# Mutating a two-helix minibinder against adenylate kinase

The binder covered a mostly helical surface of adenylate kinase from Cyanophyceae, where a hydrophobic patch lay beside polar and charged side chains.

Target sequence: MRLIILGPPGSGKGTQAEKLASQANIPHISTGELLRIAISQGTSLGKQARTFVESGDLVPDSLVIALMRERLGQQDAQQGWILDGFPCNLTQAHALDSLLQIMGQPYGTVIHLDVEADKLTQRMLQRGRQDDQANIIQQRLAVYQQQTAPLIDFYQRRRCLTHIDGSPTAEIVNSAIQKALKVPVAA

Starting binder sequence: SEEEKEKIYQEIAEIIFKKVQKAFKKPIKKAKKSGNKTLTLDLELLMLLVMTKLKEIVEQILFN

The second helix of the 64-residue binder made most of the starting contacts. Its Leu48 sat against the target's Ile65, Arg69, Ser98, Leu99 and Ile102, while its Glu44 and Glu59 formed salt bridges with target Arg69 and Arg157.

All structures and binding effects here were computed and would need testing by experiment. Each mutant was built from the working design, meaning the best binder up to that point.

## 1. F17W/L49V

Predicted affinity was essentially unchanged by F17W/L49V, so the starting binder remained the working design. On the first helix, Trp17 kept the phenylalanine's contact with target Gln101 and reached Ile102, which binder Gln21 no longer touched. Position 49 had no stable target contact with either side chain.

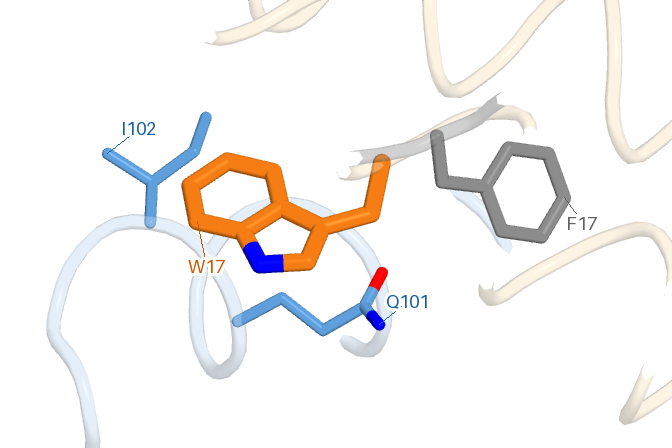
F17W beside target Gln101 and Ile102, with the old side chain gray, the new one orange and target residues blue. Throughout, dashed lines are the polar contacts of just the one model drawn; some don't hold up in repeat predictions, and the text doesn't count them.

## 2. A13K

A13K was computed to be strongly favorable and was carried forward. Ala13, on the first helix, had made no lasting contact, whereas lysine lay against target Asp97 and Gln101 and formed a salt bridge with Asp97. Binder Glu3 and Glu6 also gained salt bridges to target Arg159 and Arg157. The long, positive side chain probably helped engage the first helix more fully.

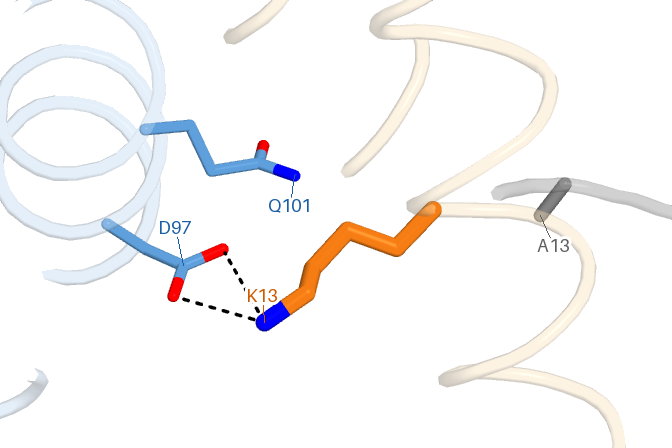
A13K with target Asp97 and Gln101.

## 3. E3T/Y9V/F63K

The calculation strongly disfavored E3T/Y9V/F63K, and it was dropped. Thr3 lost the salt bridge to target Arg159, and Val9 lost the tyrosine's contacts with target His94 and Arg158. Where Phe63 had rested on target Arg157, lysine brought two positive charges together. Binder Lys13 also parted from Asp97. Any of these changes could have contributed.

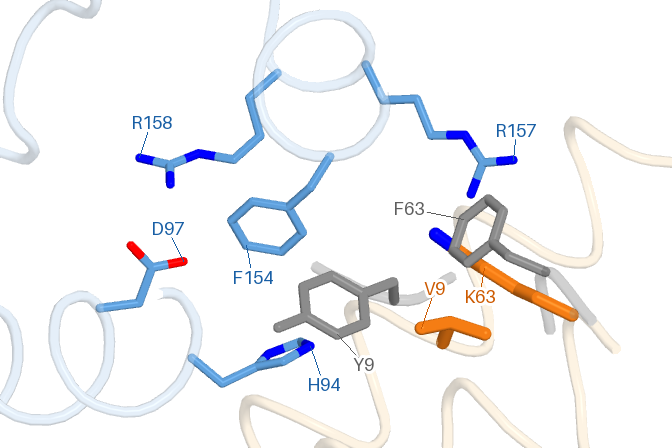
Y9V and F63K with target His94, Arg157 and Arg158.

## 4. F17E/M51I

Predicted affinity decreased sharply with F17E/M51I, which was not kept. Phe17 had covered target Gln101 and Ile102; glutamate retained only Gln101 and put a negative charge near target Asp97. The shorter, branched Ile51 merely grazed target Ser98 and Ile102, where methionine had packed. Repulsion and looser packing were both plausible causes.

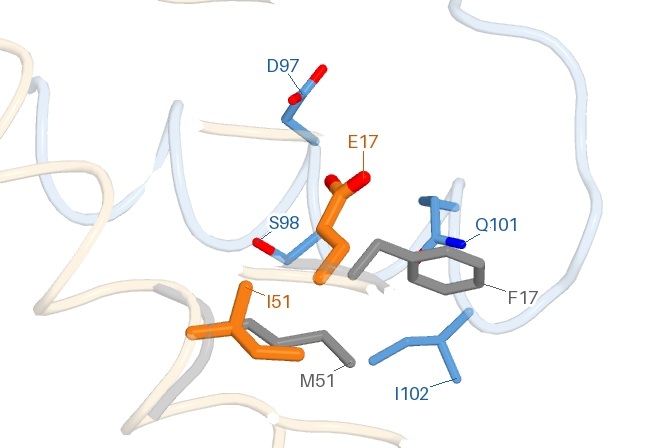
F17E and M51I with target Asp97, Ser98, Gln101 and Ile102.

## 5. E6A/E56D

E6A/E56D was predicted to be very damaging and was discarded. Glu6 had paired with target Arg157 and Arg158, while Glu56 had hydrogen-bonded to target Thr91 and leaned on His94. The mutant could not be placed reliably, leaving its contacts unknown. Alanine removed a charge and aspartate shortened a side chain, and either might have mattered.

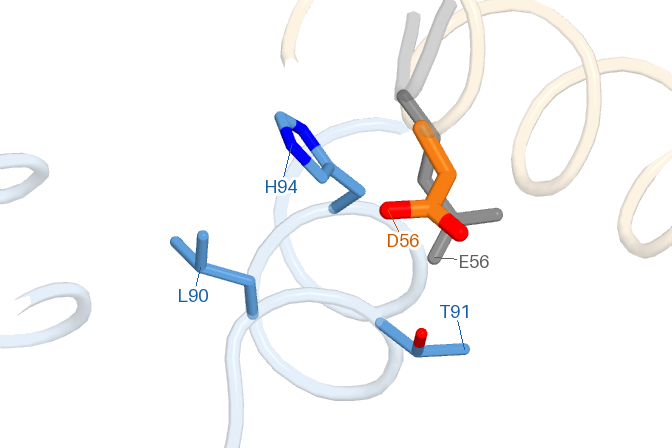
E56D with target Leu90, Thr91 and His94.

## 6. L41N/K55S

L41N/K55S was expected to enhance affinity, and both second-helix mutations entered the working design. Asn41 hydrogen-bonded to target Arg69, which leucine had only brushed. Ser55 exchanged the lysine's salt bridge to target Asp97 and hydrogen bonds to Ser98 and Gln101 for a hydrogen bond to His94. Binder Phe17 settled onto Asp97 and Ser98, perhaps using the vacated room, although neither mutation was tested alone.

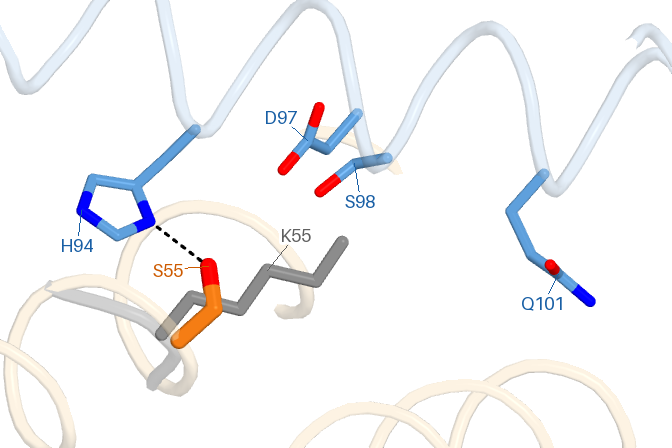
K55S with target His94, Asp97, Ser98 and Gln101.

## 7. E2D/Y9F/E59H

Predicted affinity increased with E2D/Y9F/E59H, which became the working design. Asp2 formed a salt bridge with target Arg157, which Glu2 had scarcely reached, while binder positions 6 and 59 lost theirs. Phe9 gave up the tyrosine's hydrogen bond but stayed against target His94 and Phe154. His59 kept the glutamate's contact with His94 and added Phe154. This cluster of rings may have helped, as may the relocated salt bridge.

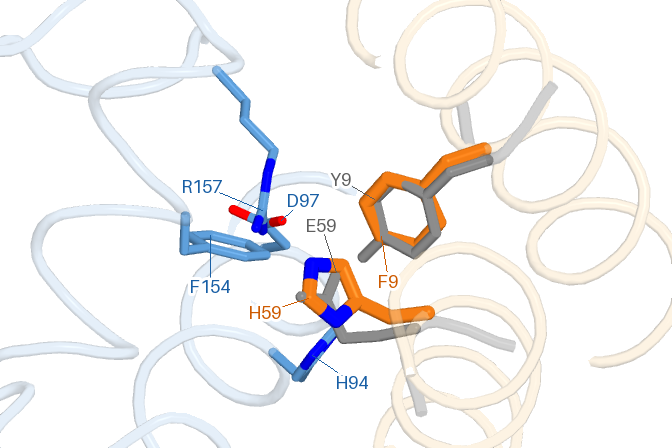
E59H and Y9F with target His94, Asp97, Phe154 and Arg157.

## 8. L48F

L48F was computed to be highly unfavorable, so leucine stayed. Phenylalanine touched all the same target residues and added Ala95, while binder Ser55 stopped packing against target His94. These contacts did not explain so large a penalty. The rigid ring may have fitted the hydrophobic patch less well than the smaller leucine.

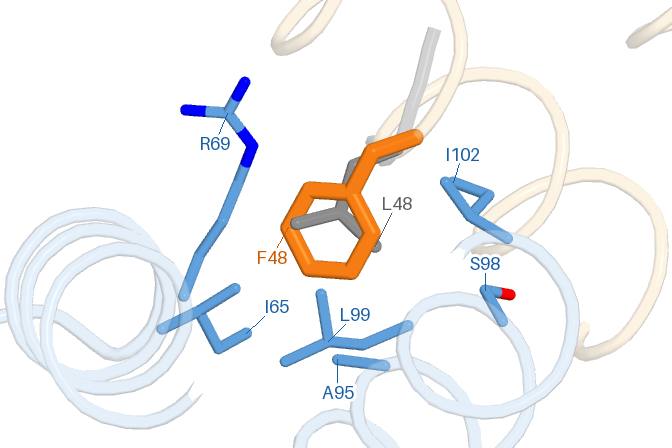
L48F among target Ile65, Arg69, Ala95, Ser98, Leu99 and Ile102.

## 9. M47V

M47V was predicted to be tolerated but offered no gain, and methionine was retained. Valine hardly reached target Ile102, on which Met47 had rested. Binder Phe17 shifted from target Asp97 and Ser98 to Ile102, and binder Leu49 met target Ser62, possibly compensating.

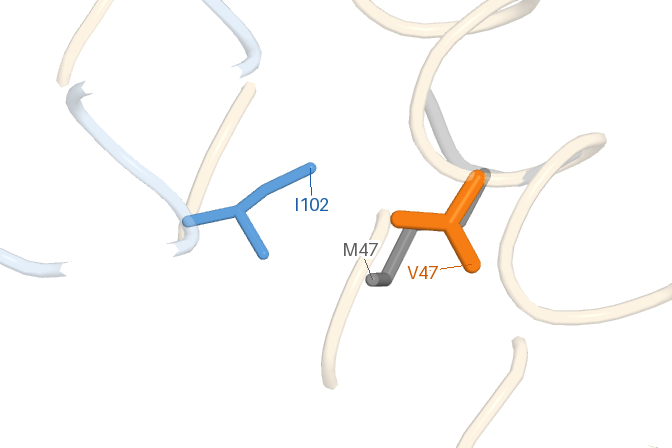
M47V beside target Ile102.

## 10. E6R/N41Q

E6R/N41Q was expected to reduce affinity greatly and was set aside. Arg6 lay against target Arg157 as glutamate had, but brought positive charge close to Arg159. Gln41 lost the asparagine's hydrogen bond to target Arg69, and binder Thr52 lost one to target Ser98. Both repulsion and missing bonds could have been responsible.

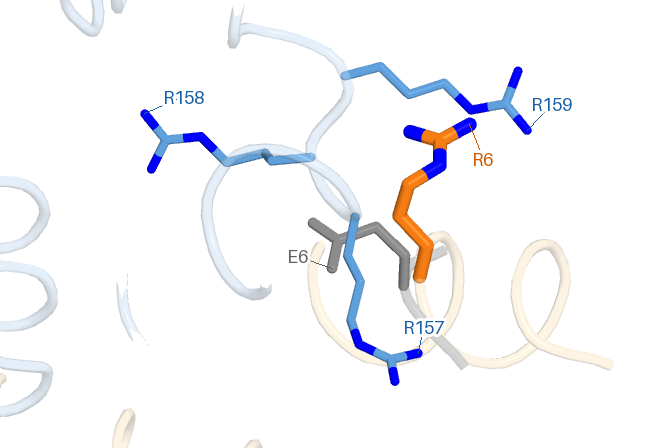
E6R with target Arg157, Arg158 and Arg159.

## 11. F17M/S55K

F17M/S55K was heavily disfavored by the calculation and went no further. Met17 kept target Gln101 but lacked the ring's contacts with Asp97 and Ser98. Lys55 regained its earlier salt bridge and hydrogen bonds, while the serine's bond to target His94 and that of binder Lys13 to target Tyr107 disappeared. The restored polar contacts apparently could not offset the losses.

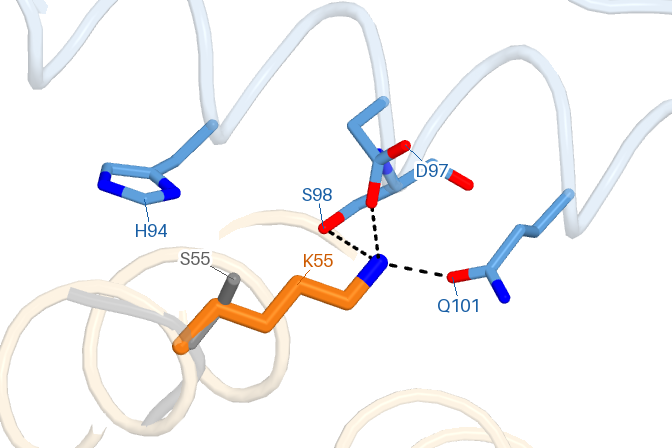
S55K with target His94, Asp97, Ser98 and Gln101.

## 12. E6R/F17P/L48F

With E6R/F17P/L48F, predicted affinity fell steeply, and the working design stood. No dependable bound arrangement emerged. L48F had already been unfavorable alone, and Arg6 had earlier approached target Arg159. Proline removed the ring that had covered target Asp97, Ser98 and Gln101 and, lacking a backbone amide hydrogen, may have distorted the first helix.

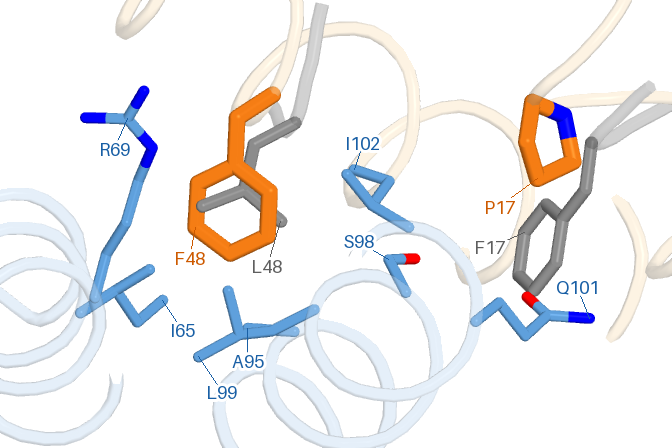
L48F and F17P with target Ile65, Ser98, Leu99, Gln101 and Ile102.

## 13. K13E/E44Y

K13E/E44Y was predicted to be severely damaging and was rejected. Lys13 had bonded to target Asp97 and Tyr107; glutamate paired with target Arg158 instead but faced the like charge of Asp97. Tyr44 lay against target Arg69 without the former salt bridge. Binder Phe9 and Ser55 also lost target Phe154 and His94, respectively, suggesting a disturbance beyond the mutated sites.

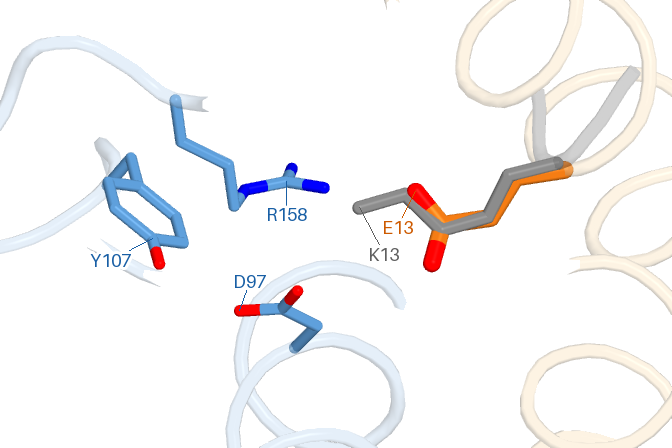
K13E with target Asp97, Tyr107 and Arg158.

## 14. L45F/L48R/E56Q

L45F/L48R/E56Q was computed to be very unfavorable and was not adopted. Leu45 had touched target Ala66, Leu48 the hydrophobic patch, and Glu56 target Thr91 and His94. The mutant's placement was too uncertain to assign contacts. Arginine among hydrophobic residues and beside target Arg69 was a likely liability, though the other mutations may have added to it.

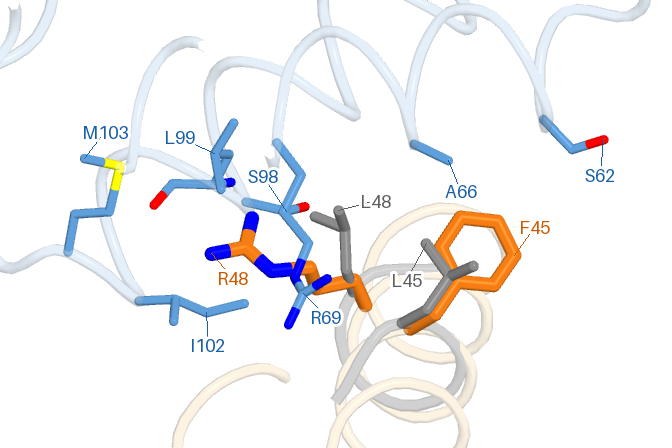
L48R and L45F laid onto the working design's pose, with target Ala66, Arg69, Leu99 and Ile102.

## 15. Q10M/L48K/F63Q

A large loss of affinity was predicted for Q10M/L48K/F63Q, which was abandoned. It yielded no trustworthy complex. Gln10 had only skimmed target Tyr107 and Arg158, so the likelier causes were the charge replacing Leu48 at the hydrophobic patch and the removal of the Phe63 ring from target Arg157.

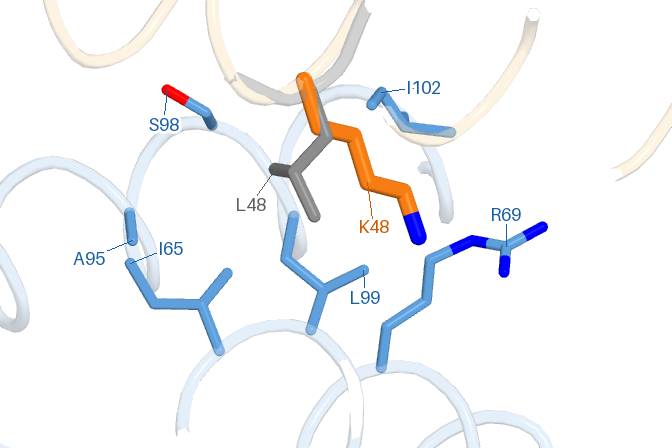
L48K laid onto the working design's pose, with target Ile65, Arg69, Leu99 and Ile102.

## 16. L45K/M51E

The calculation strongly disfavored L45K/M51E, leaving the working design unchanged. Leu45 had covered target Ala66, and Met51 target Ser98, Gln101 and Ile102. New contacts could not be assigned with confidence, but burying charged groups at these packing positions would probably have been costly.

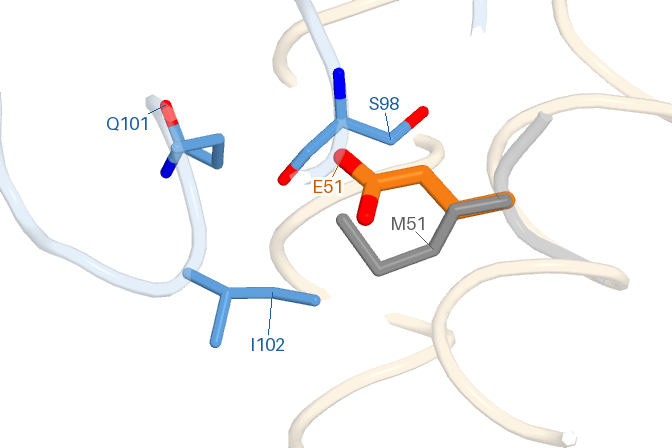
M51E laid onto the working design's pose, with target Ser98, Gln101 and Ile102.

## The final design and what the target wanted

The best design was mutant 7, carrying E2D/Y9F/A13K/L41N/K55S/E59H. It was computed to be far more favorable than the start, and its interface was modelled with confidence.

Final binder sequence: SDEEKEKIFQEIKEIIFKKVQKAFKKPIKKAKKSGNKTLTNDLELLMLLVMTKLSEIVHQILFN

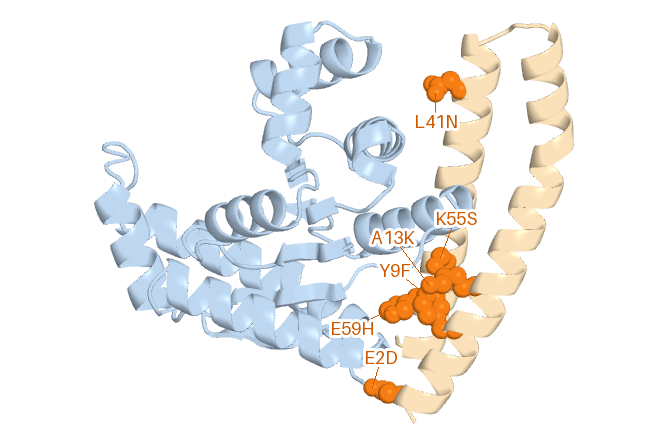
The final complex, with the target pale blue, the binder pale orange and side chains that differ from the start as orange spheres.

The predictions favored a hydrophobic center on the binder's second helix, with Leu48 against target Ile65, Leu99 and Ile102, flanked by binder Leu45 and Met51. Position 47 also accepted valine. Further along, binder Thr52, a small Ser55 and Glu56 supplied hydrogen bonds to target Ser98, His94 and Thr91, respectively.

On the first helix, the clearest preference was for Lys13 beside target Asp97. Favored designs also had an aromatic residue at binder position 17, rings at 9 and 59 against target His94 and Phe154, and Phe63 against target Arg157. Acidic residues at binder positions 2, 3 and 6 faced target Arg157 to Arg159, while binder Asn41 and Glu44 met target Arg69.

The calculation disfavored phenylalanine at binder position 48, along with mutants that charged the hydrophobic center, removed these rings, or placed acids near target Asp97 or bases near Arg157 and Arg159. Apart from A13K, L48F and M47V, these preferences were inferred from mutations made together.